# Designing a minibinder for a barstar-like protein

A tryptophan sits in a loop of our target, near helices bearing both aromatic and acidic side chains. The target is a barstar (barnase inhibitor) domain-containing protein from Odoribacter splanchnicus, and the binder is a 72-residue minibinder. Every structure and every effect on binding here comes from computation, not experiment.

Target: MKNLEFLNFPQSYQPDNAFVVHISGVHNKRELLTKLSQKLLFPNYFGFNWDALWDVLCDFEWIEDYHIVLIHDDLPALEKEDLRIYLQILDDAVEEWRAWNGEKRHNLEVVFSADSKELITELS

Starting binder: SKNMTREEKEAEIREIEELYAEATELGAELAAILAGDDGEQWEANAQLRAMKRALLNRRFQLEDELEEMARQ

In silico complex, binder last:
């Protein structure tokens, strides 16, 4: 994973001029998708599956801020295969916004705790 | 798209939104036919996601052009 950031104190990270969300205490996939939907203000048509998550992370039409920052204060306690898919989606979404050649509508920043780095690196 | 009027750009955005919705429905249908778990459905839909991404990128391009026109 080359597009995920790791910070020692993610709970204190609050960059200026950005739409910033923090998630923590996630125990399963449904809870993850629910918290993301609530915090990132996903549209009512969100379907609560991986394909739906990819669609909204590549869109963000409903958010006016250019910078969107998703911070994981702790690692979601997902089953291993679900965590691998989630991390892949996040890494790819960051790359999609970064690689866009036209006028950029958004930039996506994804942050985890430095405590999560070893496990996330092993899942790559 | 440089030679398109505001109304033509807005119409193309509507067409893109319709195609995007149709692709989303097709993805759900294919996933149901494959009868796999969510991870298997994710892998099976890779090409459809690429098409949806291209549609979204075209929509962004048109929206940028409309905003430029509004500043004049």

Each variant is built on and compared with the template, the best design so far. Replacements lie in the binder's second helix unless noted.

## 1. N45Y

The starting binder has no reliable placement on the target, so its N45 has no known partner. Is predicted binding impaired by N45Y? Yes, impaired. The variant is equally hard to place, so contacts cannot say why.

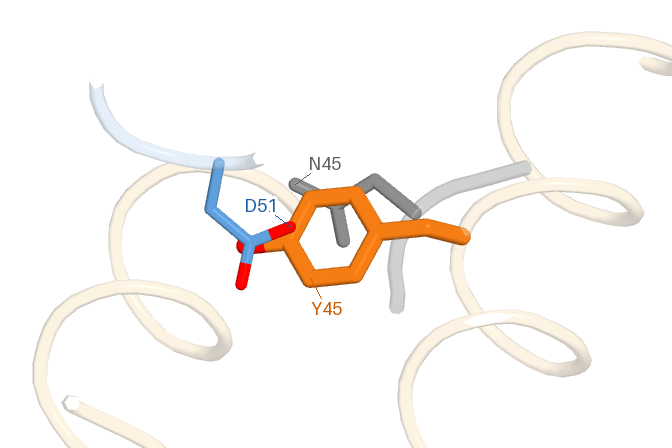
N45Y near target D51, with the old binder overlaid on the new pose, the old side chain gray, the new one orange and target residues blue. Throughout, dashed lines are the polar contacts of just the one model drawn; the text follows the consensus of the predictions, so the two can differ.

## 2. W42I

Binder W42 also lacks known contacts. Does W42I strengthen the modelled hold on the target? No, it gets weaker. The pose stays uncertain, and we keep tryptophan.

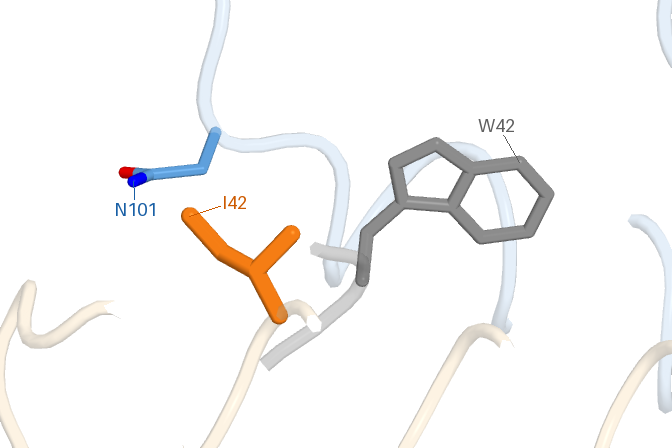
W42I near target N101, with the old binder overlaid on the new pose.

## 3. D38Y

Is it true that D38Y, exchanging an unplaced acid for a ring, would leave predicted binding unaffected? No, it would drop. Again, no trustworthy pose explains the result.

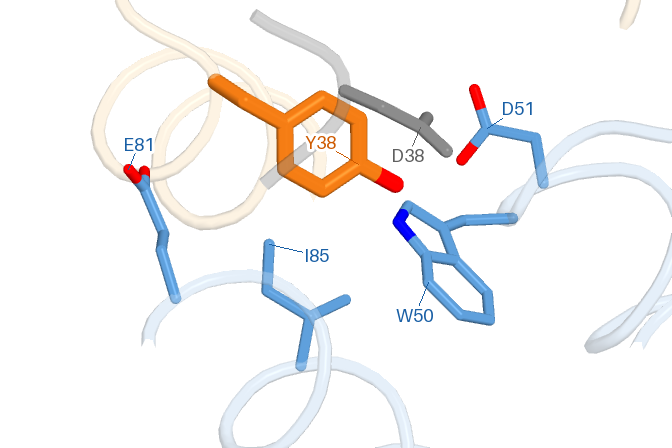
D38Y near target W50, D51, E81 and I85, with the old binder overlaid on the new pose.

## 4. R49Q

Binder R49 has no established partner. Tighter or looser predicted binding after R49Q removes its charge? Looser. The binder's position remains unresolved.

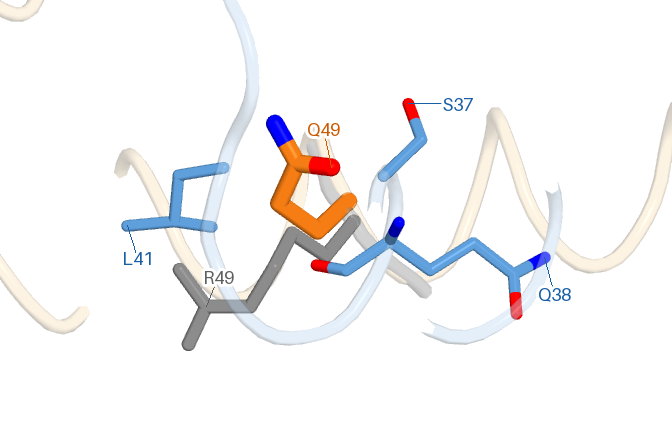
R49Q near target S37, Q38 and L41, with the old binder overlaid on the new pose.

## 5. R49L

With a hydrophobe replacing that same arginine, is the R49L variant a weaker or stronger partner? Weaker, the prediction suggests, and still without a dependable pose. Both replacements remove a positive charge, which may matter against an acidic target.

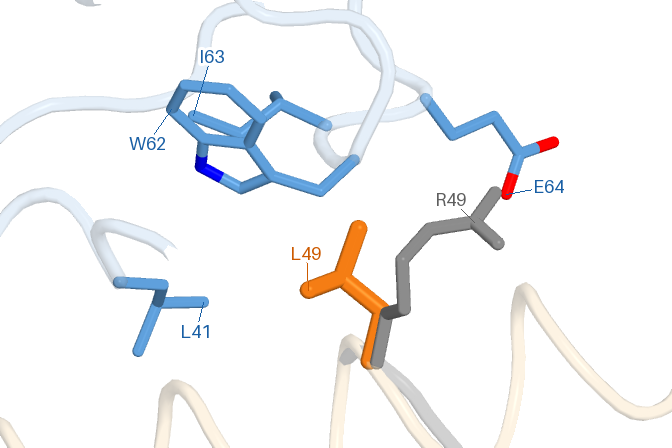
R49L near target L41, W62, I63 and E64, with the old binder overlaid on the new pose.

## 6. L56K and N57W

Neither L56 nor N57 of the binder has a known contact. Can we order L56K with N57W without worrying about losing binding? Yes, predicted binding improves greatly, and this variant becomes the template.

A credible pose now emerges. K56 forms a salt bridge with target E96 and a hydrogen bond to the backbone of C58. W57 hydrogen-bonds to E96 and rests against E96, A99 and W100. A complementary charge beside a broad ring plausibly anchors the helix, though we cannot divide the credit here.

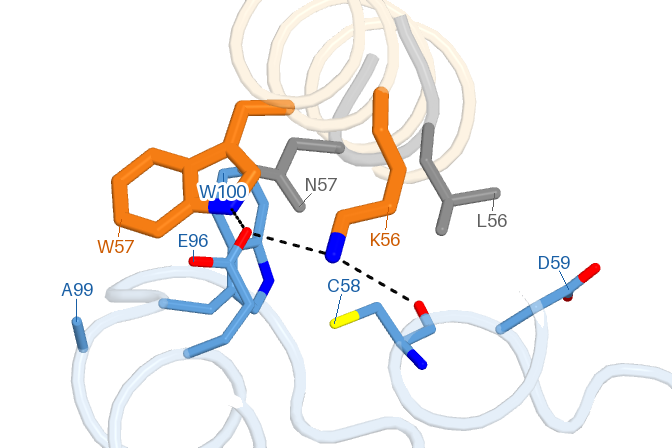
L56K and N57W with target C58, D59, E96, A99 and W100.

## 7. D64N

Binder D64 salt-bridges to target R105 and hydrogen-bonds to the backbone of E103, but lies near that glutamate's like charge. Is predicted binding impaired by D64N? Yes, severely.

N64 keeps the backbone bond but offers R105 only a neutral hydrogen bond. Binder E67 picks up a salt bridge to R105, while K56 loses target E96. The original charge pair seems worth more than relief from repulsion.

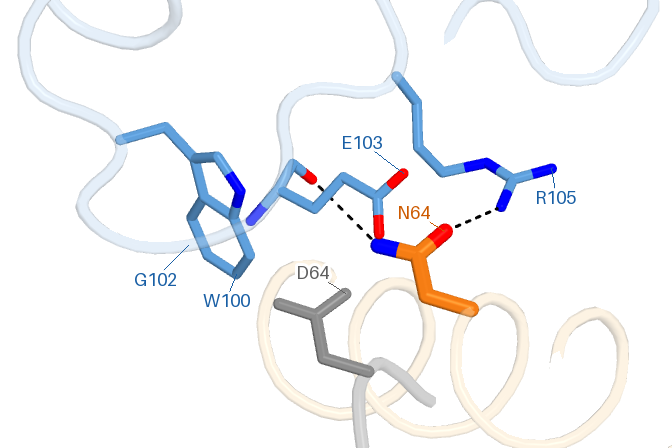
D64N with target W100, G102, E103 and R105.

## 8. K56N

Binder K56 reaches target E96 and the C58 backbone. Does K56N strengthen the computed hold? No, it gets much weaker. N56 merely grazes C58, probably lacking both the length and the charge to engage the nearby acids.

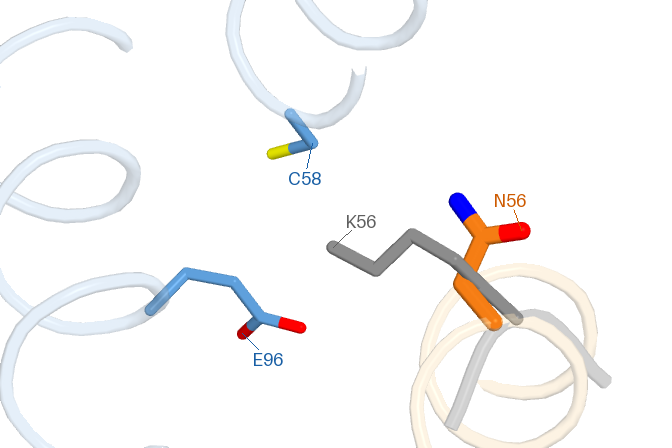
K56N with target C58 and E96.

## 9. F60W

Binder F60 lies against target W97, W100 and R105, and its backbone hydrogen-bonds to R105. Is it true that F60W would leave predicted binding unaffected? No, it would rise, giving us a new template.

W60 keeps the same partners, and its larger ring may cover them more fully. Other contacts shift too. Binder R53 settles against target W54, K56 trades C58 and E96 for a salt bridge with D59, and Y20 loses a hydrogen bond to D55.

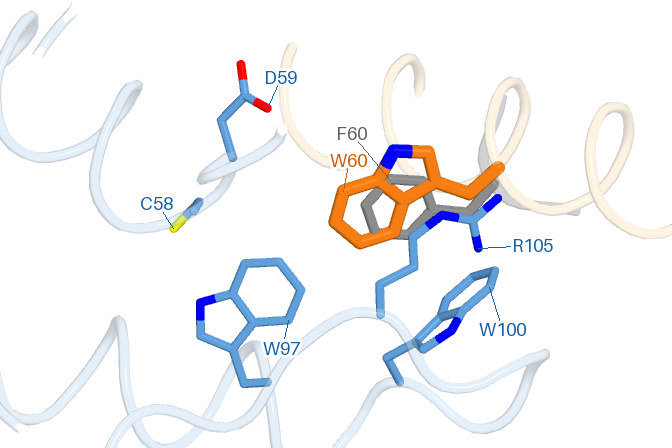
F60W with target C58, D59, W97, W100 and R105.

## 10. Y20F and D64N

Y20, in the binder's first helix, now only brushes target D55, while D64 still engages E103 and R105. Tighter or looser predicted binding after Y20F with D64N? Far looser.

F20 makes no lasting contact, N64 again forfeits the salt bridge to R105, and binder R71 loses its pairing with E103. D64N was costly alone, so it could explain the drop without Y20F.

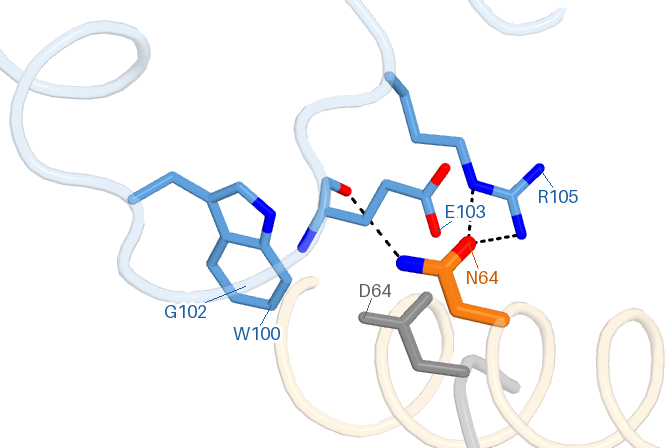
D64N with target W100, G102, E103 and R105.

## 11. K52R and E63Y

Binder K52 pairs with target D55, and binder E63 with target R105. Is the K52R, E63Y variant a weaker or stronger partner? Much weaker, by prediction.

R52 bridges to both D51 and D55, but Y63 hardly reaches R105, and binder N45 loses its hydrogen bond to D51. Removing an acid beside R105 is a likely cost, although neither replacement is tested alone.

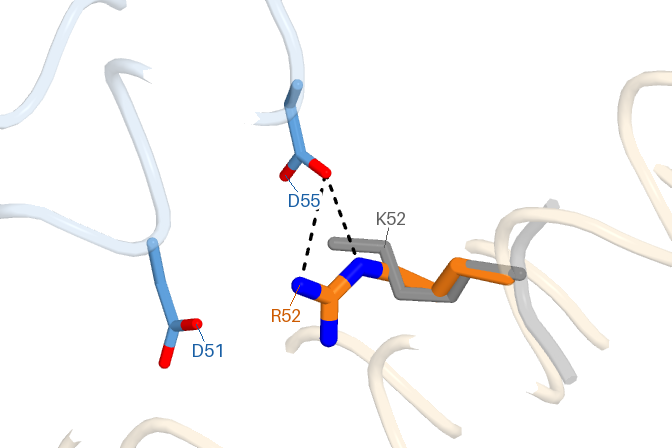
K52R with target D51 and D55.

## 12. R49Q

In the present template, binder R49 salt-bridges to target D51 and leans on W54. Can we order R49Q now without worrying about losing binding? No, predicted binding falls sharply, and the binder can no longer be placed reliably. Arginine's charge and long flank apparently help secure the whole pose.

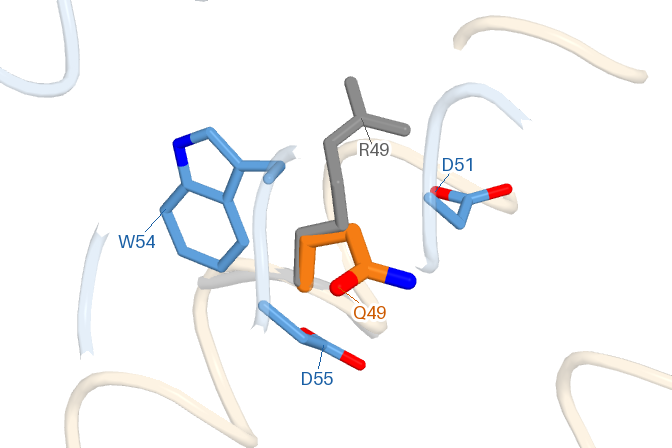
R49Q with target D51, W54 and D55, the variant overlaid on the earlier design's pose.

## 13. W42Y

Binder W42 nestles against target W50, D51, W54, I85 and I89. Is predicted binding impaired by W42Y? Not at all; it is enhanced, and we carry Y42 forward in the template.

Tyrosine keeps W50, D51 and I89 but gives up W54 and I85, while binder D38 comes to rest against target K29. The smaller ring may let this end of the helix seat better, though the contacts alone do not settle it.

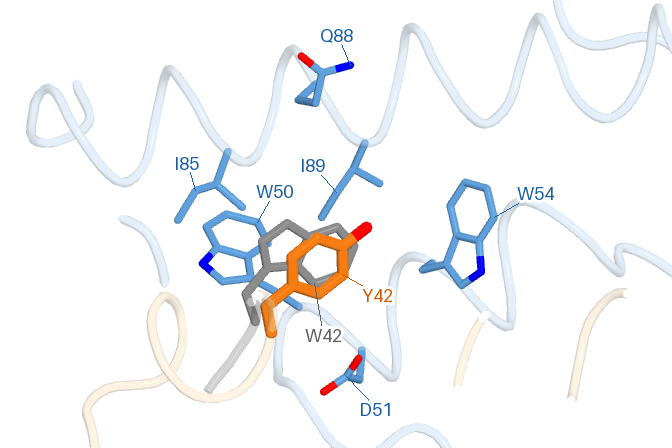
W42Y with target W50, D51, W54, I85, Q88 and I89.

## 14. W57S and W60L

Binder W57 covers target A99 and W100, and W60 covers W97, W100 and R105. Does W57S with W60L strengthen the modelled hold? No, it gets far weaker.

S57 retains only W100. L60 loses W97 and the backbone bond to R105, and binder R53 leaves target C58. Shrinking both rings probably leaves this aromatic patch poorly covered.

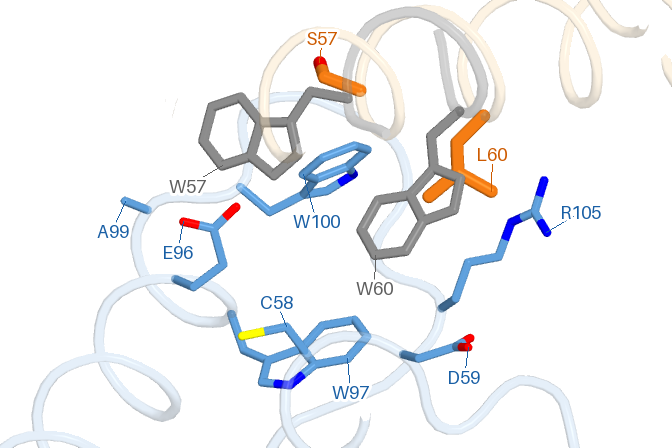
W57S and W60L with target C58, D59, E96, W97, A99, W100 and R105.

## 15. Y42W and W57R

Binder Y42 touches target W50, D51 and I89, and W57 touches A99 and W100. Is it true that Y42W with W57R would leave predicted binding unaffected? No, it would drop.

W42 regains W54 and I85, but binder D38 loses its contacts with target K29, N49 and W50. R57 keeps W100 and gains a salt bridge to E96 while losing A99. Undoing the earlier gain at 42 might suffice, so arginine's own effect is unclear.

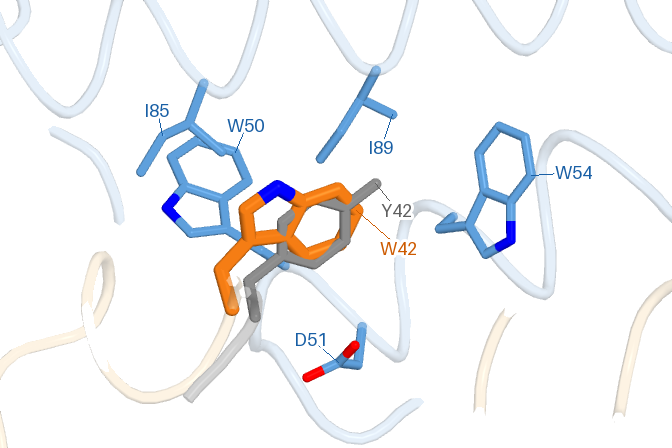
Y42W with target W50, D51, W54, I85 and I89.

## 16. R49K and R53W

Binder R49 engages target D51 and W54. R53 lies against W54 and C58, bonds to the C58 backbone and pairs with E96. Tighter or looser computed binding after R49K with R53W? Much looser.

K49 preserves arginine's partners. W53 meets C58, E96 and W97 and hydrogen-bonds to E96, but loses W54, the backbone bond and the salt bridge. That points toward position 53, without clearing the lysine.

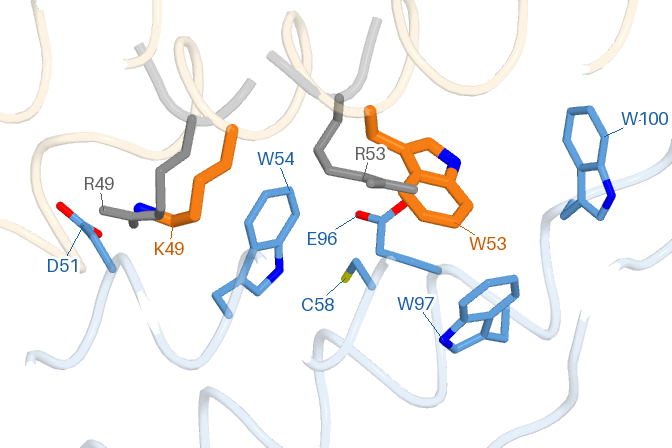
R49K and R53W with target D51, W54, C58, E96, W97 and W100.

## 17. N45Q and E63D

Binder N45 hydrogen-bonds to target D51, and E63 pairs with target R105. Is the N45Q, E63D variant a weaker or stronger partner? Far weaker, it appears from the prediction.

Q45 and D63 scarcely meet those partners. Each keeps its chemistry but changes length by one carbon, so reach seems to matter at one or both positions.

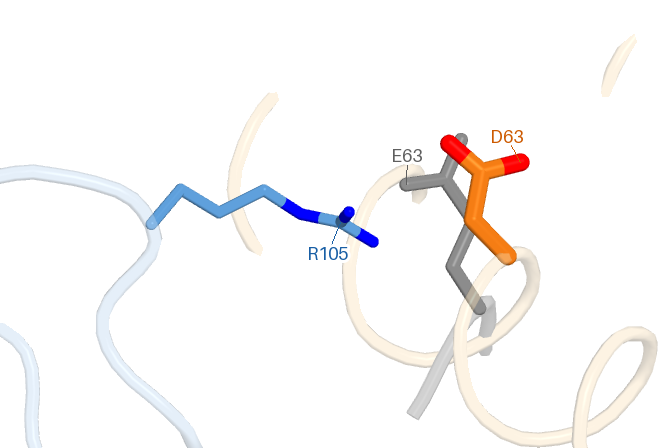
E63D with target R105.

## 18. W60V

Binder W60 spans target W97, W100 and R105. Can we order W60V without worrying about losing binding? No, a steep drop is predicted.

V60 touches only R105, without the backbone bond, and binder R53 again leaves target C58. This lone replacement suggests that position 60 needs a large ring to reach both target tryptophans.

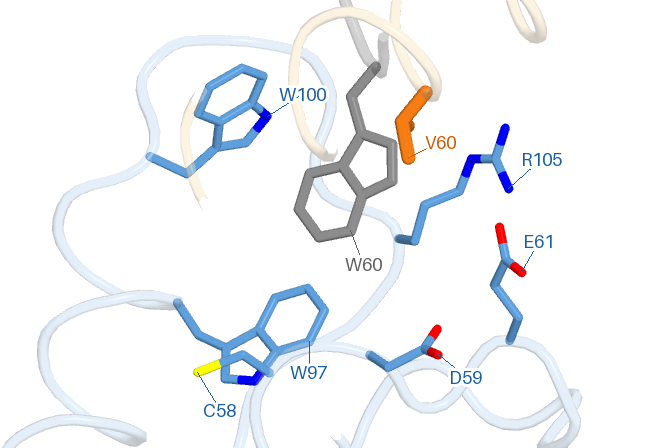
W60V with target C58, D59, E61, W97, W100 and R105.

## What this target wants

The best design is variant 13, carrying W42Y, L56K, N57W and F60W. It has a confidently modelled interface and is predicted to bind far better than the start.

Final binder: SKNMTREEKEAEIREIEELYAEATELGAELAAILAGDDGEQYEANAQLRAMKRALKWRRWQLEDELEEMARQ

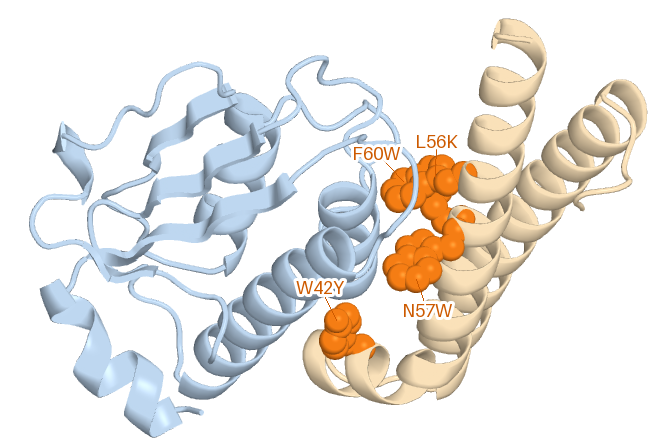
The final complex, with the target pale blue, the binder pale orange and side chains that differ from the start as orange spheres.

The predictions favor one helix presenting aromatic rings at two patches. Tyrosine at binder position 42 suits target W50 and I89. Tryptophan at 60 suits W97, W100 and R105, alongside W57 on A99 and W100, although 57 is never changed alone.

Long, positive side chains face the target's acids. Binder R49 meets D51, K52 meets D55, R53 meets E96, K56 meets D59 and R59 meets E61, with the clearest evidence at 49 and 56. Binder N45 adds a hydrogen bond to D51, and R71 pairs with E103. Where the target is positive, the binder supplies acids: D38 for K29, and E63 and D64 for R105.

The predictions argue against neutralizing 49, 56 or 64 and against small aliphatic residues at 60. They also counsel caution with altered lengths at 45 and 63, and with adding bulk merely to touch more of the target.